Client: The target is the melibiose operon regulatory protein from Bacillota: MSVGHCGRLFMQVLQTTPYEYLINYRIKKSLELLGKEKTTISQIALEVGFNDVSHFIQSFKKRMSITPKQYQKQLFSHQNNIQDI

The starting nanobody, numbered sequentially along its chain, is: EVQLVESGGGLVQPGGSLRLSCVGSGRSLFTLPNGWYRQAPGQEPEFLARINLGGNTDYADSVKGRFTISRDLAKSTVYLQMDYLKPEDTAVYYCNAGNPLLGISAWGQGTQVTVSS

Backbone model:
Amino acid sequence: MSVGHCGRLFMQVLQTTPYEYLINYRIKKSLELLGKEKTTISQIALEVGFNDVSHFIQSFKKRMSITPKQYQKQLFSHQNNIQDI
Amino acid sequence: EVQLVESGGGLVQPGGSLRLSCVGSGRSLFTLPNGWYRQAPGQEPEFLARINLGGNTDYADSVKGRFTISRDLAKSTVYLQMDYLKPEDTAVYYCNAGNPLLGISAWGQGTQVTVSS
Repeated sequence: MSVGHCGRLFMQVLQTTPYEYLINYRIKKSLELLGKEKTTISQIALEVGFNDVSHFIQSFKKRMSITPKQYQKQLFSHQNNIQDI
Repeated sequence: EVQLVESGGGLVQPGGSLRLSCVGSGRSLFTLPNGWYRQAPGQEPEFLARINLGGNTDYADSVKGRFTISRDLAKSTVYLQMDYLKPEDTAVYYCNAGNPLLGISAWGQGTQVTVSS
């Protein structure tokens, strides 16, 4: 067990409630889905466990500084640059 | 998984400049916020600069006005421009991609910067 590893984990956990941890987990899972096959924001919100798409969007923006739509556009723009020949 | 490689470190005279690069591979570097940190021997790690997905930047007071973080989306690269370097800037510099609130963190192996006469 490395000391540096433990230090990073302590900083992460000390400021998170169980509810916030669940929301953070759901937002983390949404990052993977936002890169797939032009799925809609509404579909992704439901898939990761939000009942309310507006709550998903607000929660995502709070943690990511941009909306899920903006993130998706950023991701597809990067993919297009790599695969455009 | 994001894999990060820093480069651009080296030996530089006081008052000089250096530009560090951090290239992301495995996934887009710009799908996560990016930051730079440093650690001198016997010291705690120090935050230097961060750029979020919205393009907003944040700097530690110790480097504000001398260091500039930037990114190049086409090259999947984040830069740290370091000007007016001082012996106190001698450290190993680390690139980070991650979001502490989400428990996502990836680090490069570091690049040595030495500022000496």

Consultant: All structures and binding effects here are computed predictions, not experimental measurements.

Client: What does Thr31Ile do in the binder's CDR1 loop?

Consultant: The starting design has no reliable placement on the target, so Thr31 has no assignable partners. Predicted binding is essentially unchanged. Trading a hydroxyl for more hydrocarbon does not settle the placement, and the starting sequence remains the working design.

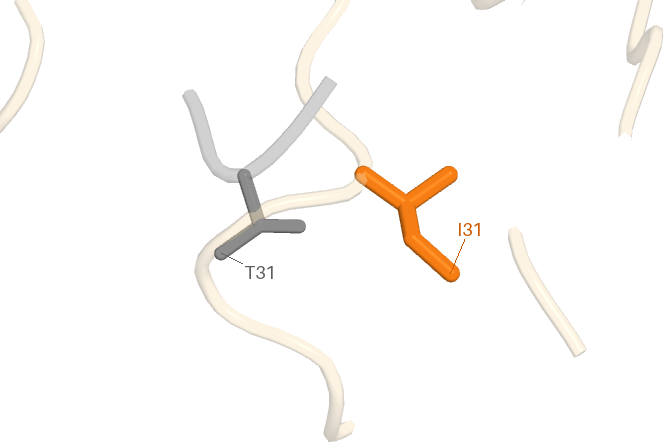
Thr31Ile, with the old binder overlaid on the new pose; old side chains are gray, new ones orange and target residues blue, though none is near enough to appear here. These views use one predicted model apiece and draw its polar contacts as dashes; a bond that most other predictions lack is treated as absent in the text.

Client: And Leu101Ile, in CDR3?

Consultant: Leu101's contacts are likewise unknown. This swap leaves predicted binding about where it is. It only moves a branch within a hydrophobic side chain, the pose stays uncertain, and it is not kept.

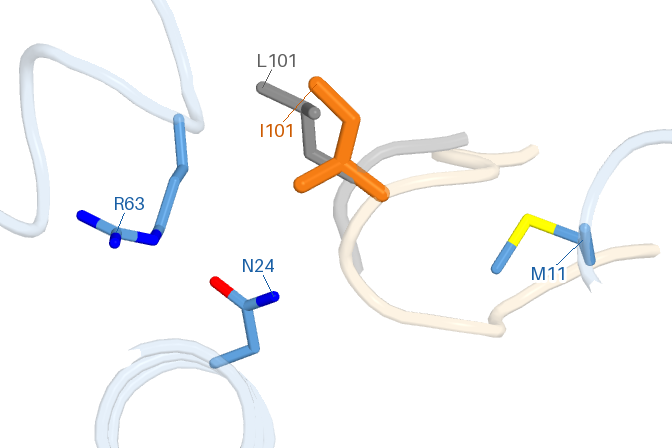
Leu101Ile with target Met11, Asn24 and Arg63.

Client: How about Thr31Asp with Asn52Tyr and Leu53Val in CDR2?

Consultant: None of the three original residues has a dependable contact. The mutant is predicted to weaken binding and is set aside. It adds a charge and reshapes CDR2, but without a trustworthy pose the cause is unclear.

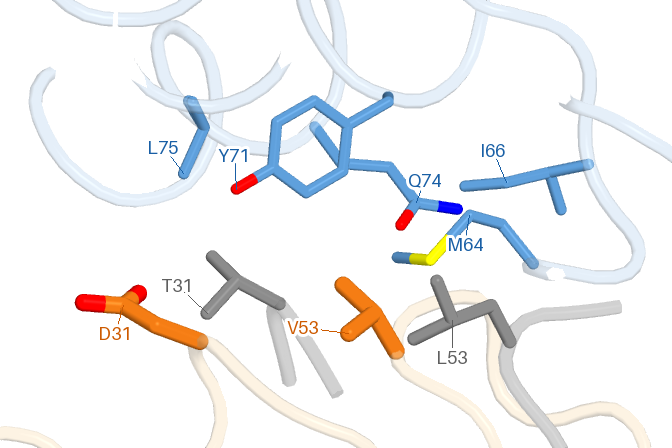
Leu53Val and Thr31Asp with target Met64, Ile66, Tyr71 and Leu75.

Client: What about Leu101Ser and Gly103Val together?

Consultant: Neither CDR3 residue can yet be placed against the target. Predicted binding is reduced, so the working design stands. Losing a hydrophobic side chain or a flexible glycine could be responsible, but the pose is too uncertain to say.

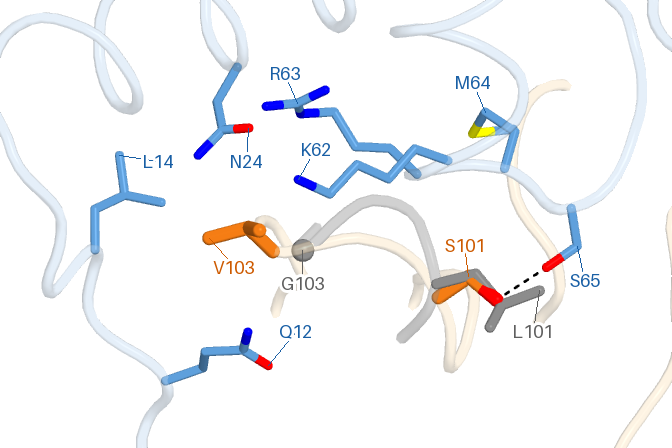
Gly103Val and Leu101Ser, old binder overlaid on the new pose, with target Leu14, Asn24, Arg63 and Met64.

Client: What happens with Phe30Arg, Thr31Ile and Asn99Leu?

Consultant: The old residues, two in CDR1 and one in CDR3, have no defined partners. These swaps are predicted to boost binding, and the mutant becomes the working design. A credible pose appears: Arg30 makes a backbone hydrogen bond to target Gln74, Ile31 rests against target Tyr71 and Leu75, and Leu99 meets target Met64. The two aliphatic side chains plausibly suit this hydrophobic surface. Since Thr31Ile alone makes little difference, the gain seems to need at least one of its companions.

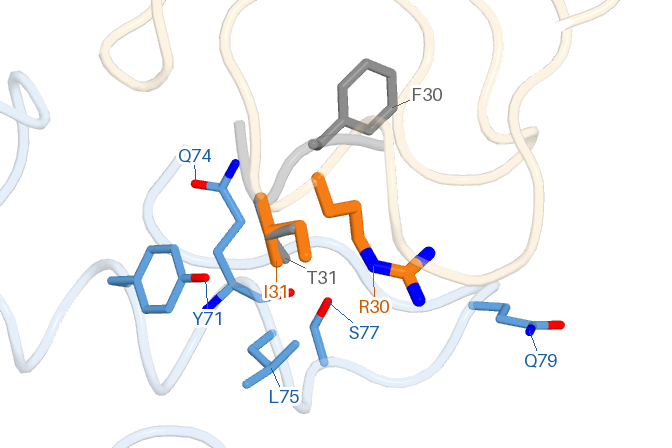
Thr31Ile and Phe30Arg with target Tyr71, Gln74 and Leu75.

Client: From there, what do Arg27Met, Arg30Thr and Gly54Val do?

Consultant: Arg27 lies against target Leu75, Arg30 has its backbone bond to Gln74, and Gly54 grazes target Ser65 and Ile66. The combination is predicted to diminish binding and is dropped. The pose becomes unreliable again, perhaps because two long, charged side chains are gone or because valine crowds position 54.

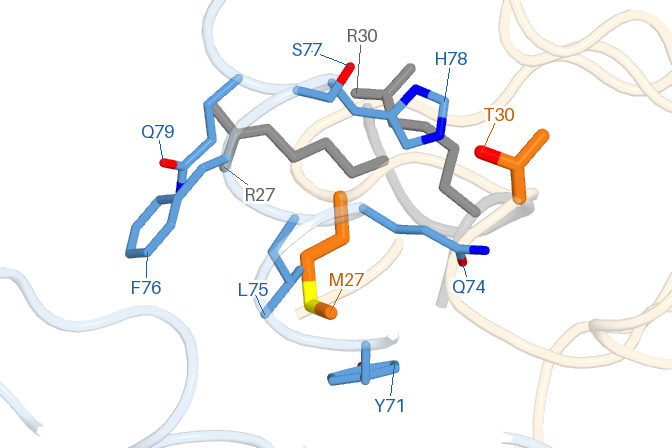
Arg30Thr and Arg27Met with target Gln74, Leu75 and His78.

Client: And Gly54Ala alone?

Consultant: Gly54 only brushes target Ser65 and Ile66. With alanine, predicted binding is improved, and the swap is carried forward. The pose shifts, yet Ala54 touches the same pair just as lightly, so its contacts do not explain the gain. The methyl group may restrict CDR2 to a useful shape.

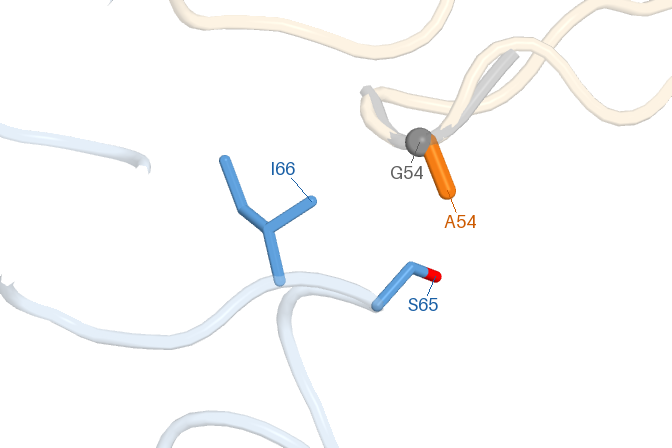
Gly54Ala with target Ser65 and Ile66.

Client: What does Arg30Trp do?

Consultant: Arg30 now leans on target His78 while keeping its backbone bond to Gln74. Tryptophan is predicted to strengthen binding and joins the working design. The binder repositions, with Trp30 against target Leu31 and Glu32. Binder Ile31 gains a backbone hydrogen bond to target Tyr71 and contact with Gln74, and binder Leu73 gains a backbone bond to target His78. The benefit may come from the broad ring, the new seating, or both.

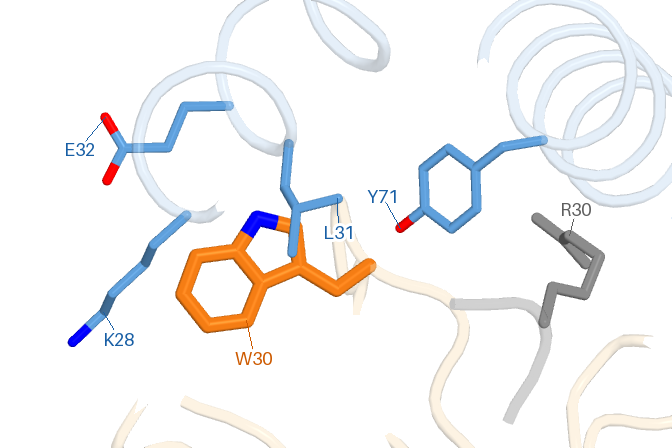
Arg30Trp, old binder overlaid on the new pose, with target Lys28, Leu31, Glu32 and Tyr71.

Client: How does a mutant with Trp30Asp, Leu53Asp and Leu101His fare?

Consultant: Trp30 covers target Leu31 and Glu32, Leu53 nestles among target Met64, Ile66 and Tyr71, and Leu101 has a backbone bond to target Asn24. Predicted binding is sharply reduced, and nothing is kept. No dependable pose survives. Burying carboxylates against hydrophobic groups is costly, which makes the aspartates likely culprits, though the histidine may contribute.

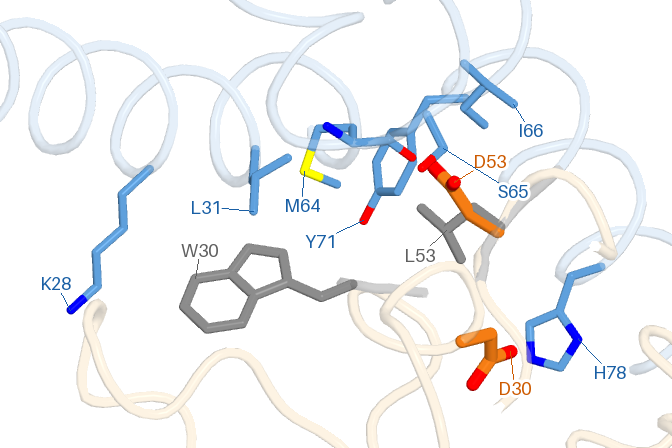
Leu53Asp and Trp30Asp, overlaid on the earlier design's pose, with target Leu31, Met64, Ile66 and Tyr71.

Client: What about Gly103Ser with Ile104Trp?

Consultant: Both CDR3 residues sit by target Lys28, Gly103 only just reaching it and Ile104 packed against it. The pair is predicted to weaken binding greatly, so the working design stays. Ser103 has no stable partner, while Trp104 still meets Lys28. The pose moves: binder Leu29 and Leu32 reach target His78 and Trp30 bonds to target Tyr71, but Ile31 loses its bond to Tyr71 and its packing on Gln74 and Leu75. Displacing Ile31 may be the cost, and either swap could cause it.

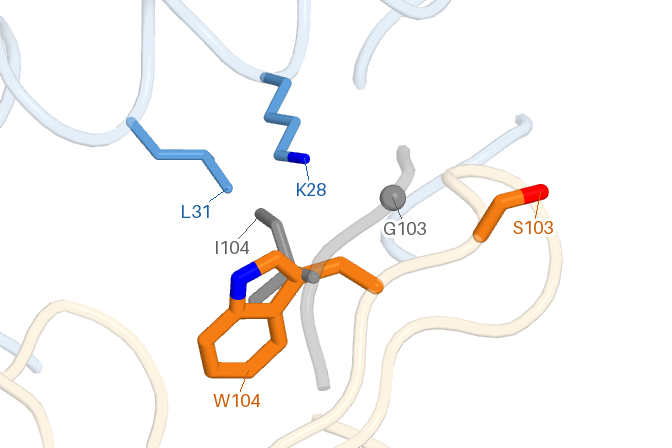
Ile104Trp and Gly103Ser with target Lys28 and Leu31.

Client: And Leu32Arg with Ile104Trp?

Consultant: Leu32, in CDR1, has no consistent target contact, and Ile104 rests on target Lys28. This pair is predicted to boost binding, and both swaps enter the working design. In a shifted pose, Trp104 spans target Lys28, Leu31 and Met64 and hydrogen-bonds to the backbone of Ile85. Arg32 bonds to the backbone of target Asp84 and Ile85. Binder Val2 picks up target Asp84, and Arg27 target His78 and Asn80, although some contacts go, including Trp30's with target Leu31. Both new side chains donate hydrogen bonds, and together they appear to secure the target's C-terminal end.

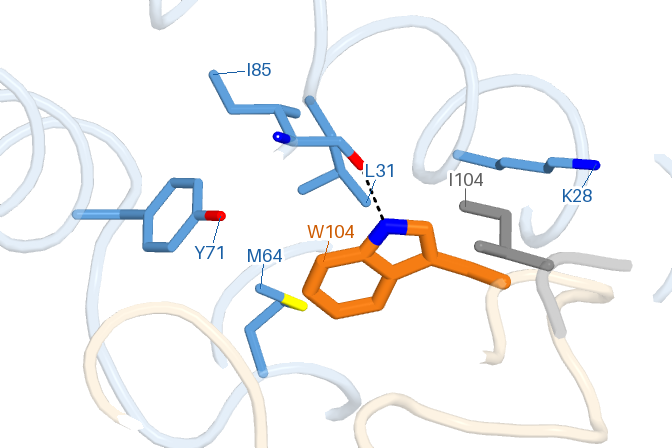
Ile104Trp with target Lys28, Leu31, Met64, Tyr71 and Ile85.

Client: What comes of Ser28Thr, Leu99Phe and Trp104Ile?

Consultant: Ser28 skims target Asp84, Leu99 skims target Arg63 and Met64, and Trp104 links target Lys28, Leu31, Met64 and Ile85. The mutant is predicted to diminish binding markedly and is discarded. Thr28 has no steady partner, Phe99 contacts Met64, and Ile104 retains only Lys28. CDR3 gains contacts with target Asn24 and Ile27, but binder Val2 and Arg27 lose their packing near the target's tail. Removing the tryptophan ring is a plausible cause, though it is not isolated here.

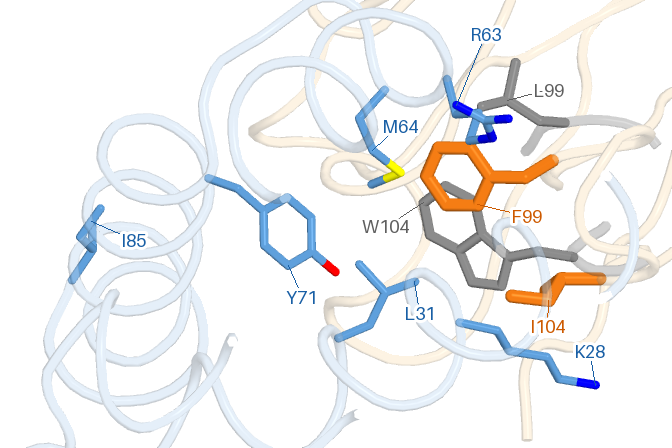
Trp104Ile and Leu99Phe with target Lys28, Leu31, Met64 and Ile85.

Client: How about Ile31Val, Pro100Glu and Trp104Ile?

Consultant: Ile31 has its backbone bond to target Tyr71 and packs with Tyr71, Leu75, Asp84 and Ile85. Pro100 lightly touches target Met11, and Trp104 is as just described. Predicted binding is much reduced, leaving the working design in place. As the binder shifts, Val31 keeps only its packing with Tyr71 and Leu75, Glu100 finds no lasting partner, and Ile104 reaches only target Lys28. The smaller side chains at 31 and 104 seem unable to hold the tail, and losing proline may also loosen CDR3.

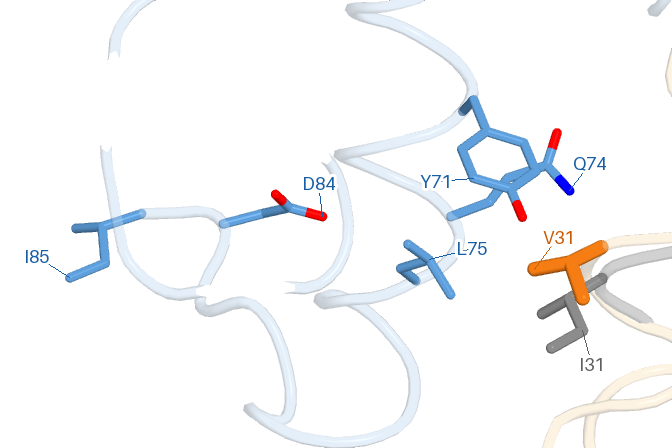
Ile31Val with target Tyr71, Leu75, Asp84 and Ile85.

Client: What does Gly103Ser do by itself?

Consultant: Gly103 now makes a backbone hydrogen bond to target Lys28. Serine is predicted to weaken binding severely, so glycine stays. Ser103 merely grazes target Leu14 in an altered pose. Binder Trp30 and Leu53 find new contacts, but Val2 loses target Asp84 and Arg27 loses target His78 and Asn80. Glycine probably allows a backbone shape or close approach that a side chain prevents, which also fits the earlier mutants carrying serine or valine here.

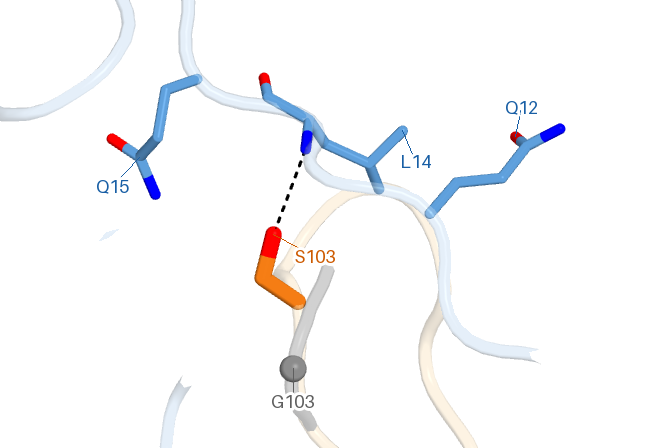
Gly103Ser, old binder overlaid on the new pose, with target Gln12, Leu14 and Gln15.

Client: And Trp30Arg, Asn56Lys and Leu101Phe?

Consultant: Trp30 currently has a backbone bond to target Gln74 and lies on His78. Asn56, in CDR2, has no regular partner, and Leu101 touches target Leu14. Predicted binding is improved, making this the working design. Arg30 keeps the Gln74 bond, which needs no particular side chain, and Lys56 remains unengaged. Phe101 settles against target Asn24 and Arg63, while binder Leu102 gives up Arg63. An aromatic ring can pair well with arginine, but the added positive charges might matter too.

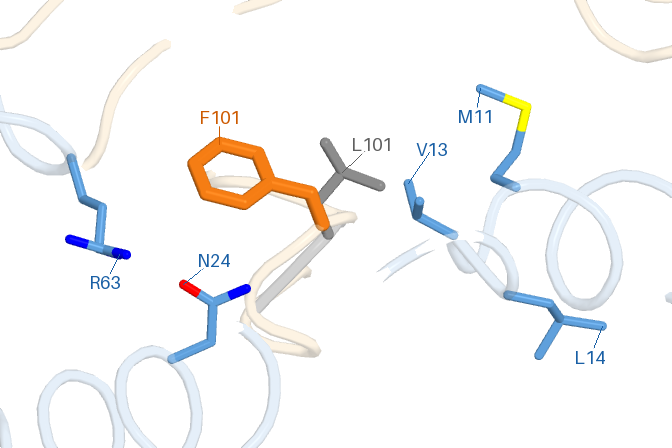
Leu101Phe with target Leu14, Asn24 and Arg63.

Client: What if the only swap is Phe101Leu?

Consultant: That removes the ring from target Asn24 and Arg63. Predicted binding is practically unchanged, and the working design keeps Phe101. Leu101 makes a backbone bond to Asn24, binder Leu102 regains Arg63, and binder Arg27 bonds to the backbone of target Gln74. The ring looks dispensable, so the preceding gain may owe more to Arg30 or Lys56, though their contacts do not show why.

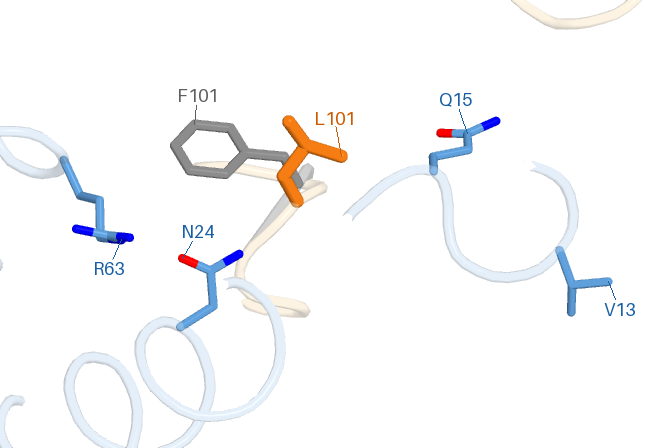
Phe101Leu with target Val13, Gln15, Asn24 and Arg63.

Client: What about Ser28Tyr, Ile31Leu and Pro100Tyr?

Consultant: Ser28 and Pro100 make glancing contact with target Asp84 and Met11, respectively. Ile31 bonds through its backbone to target Tyr71 and packs with Leu75, Asp84 and Ile85. These swaps are predicted to diminish binding substantially and are not adopted. The pose shifts, Tyr28 has no stable contact, and Tyr100 only brushes target Leu9, Phe10 and Gln12. The binder's new Leu31 meets target Tyr71, Gln74 and Leu75 but misses the tail, and Arg30 loses its Gln74 bond. Leucine's different branching may fit less well, or the bulky tyrosines may displace the loops.

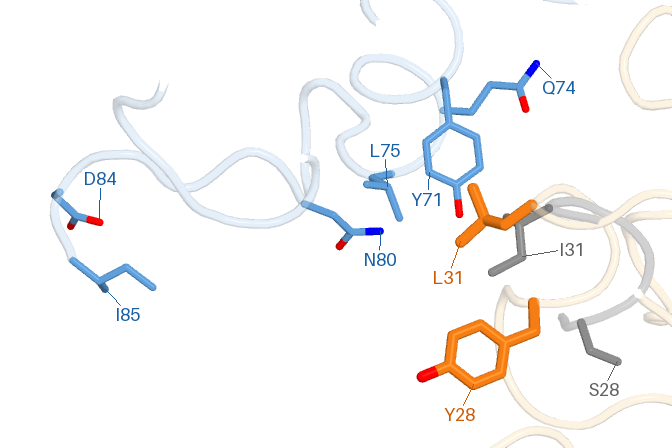
Ile31Leu and Ser28Tyr with target Tyr71, Gln74, Leu75, Asp84 and Ile85.

Client: Which design comes out best overall?

Consultant: The one carrying Phe30Arg, Thr31Ile, Leu32Arg, Gly54Ala, Asn56Lys, Asn99Leu, Leu101Phe and Ile104Trp. Its predicted binding is greatly improved over the start, and its interface is modelled with confidence. Its sequence is: EVQLVESGGGLVQPGGSLRLSCVGSGRSLRIRPNGWYRQAPGQEPEFLARINLAGKTDYADSVKGRFTISRDLAKSTVYLQMDYLKPEDTAVYYCNAGLPFLGWSAWGQGTQVTVSS

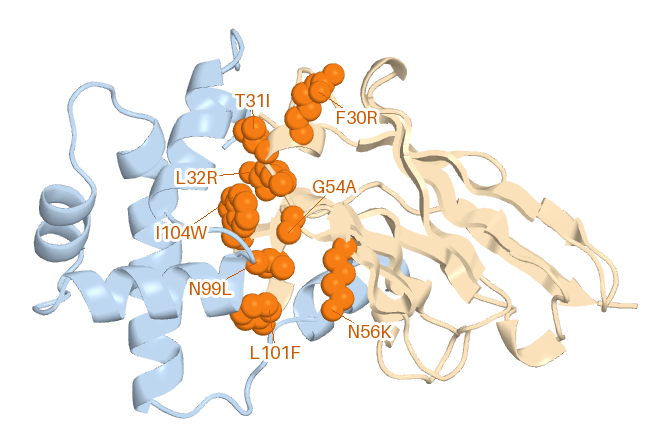
The whole complex, with the target pale blue, the binder pale orange and side chains that differ from the start as orange spheres.

Client: So what does this target want from a binder?

Consultant: The predictions favor hydrophobic cover for target Leu31, Met64, Ile66, Tyr71 and Leu75, combined with a hold on the tail at Asp84 and Ile85. In CDR1, that means isoleucine at 31 to bridge the two regions and a long hydrogen-bond donor, arginine, at 32, supported by Arg27 and framework Val2. Position 30 contributes a backbone bond and accepts arginine or tryptophan, depending on the surrounding design.

In CDR2, they favor hydrophobic Leu53 against target Ile66 and Tyr71, polar Asn52 bonding to target Ser65, and a small alanine at 54. In CDR3, they favor glycine at 103 and tryptophan's large ring at 104, with either leucine or phenylalanine at 101 and Leu102 beside target Asn24. Framework Pro45 adds contact with target Phe10.

The clearest thing to avoid is replacing Gly103. Shrinking Trp104, changing Ile31 or Pro100, and putting aspartate at 30 or 53 also accompany large predicted losses, though only in mutants with several swaps, so each of those warnings is less certain.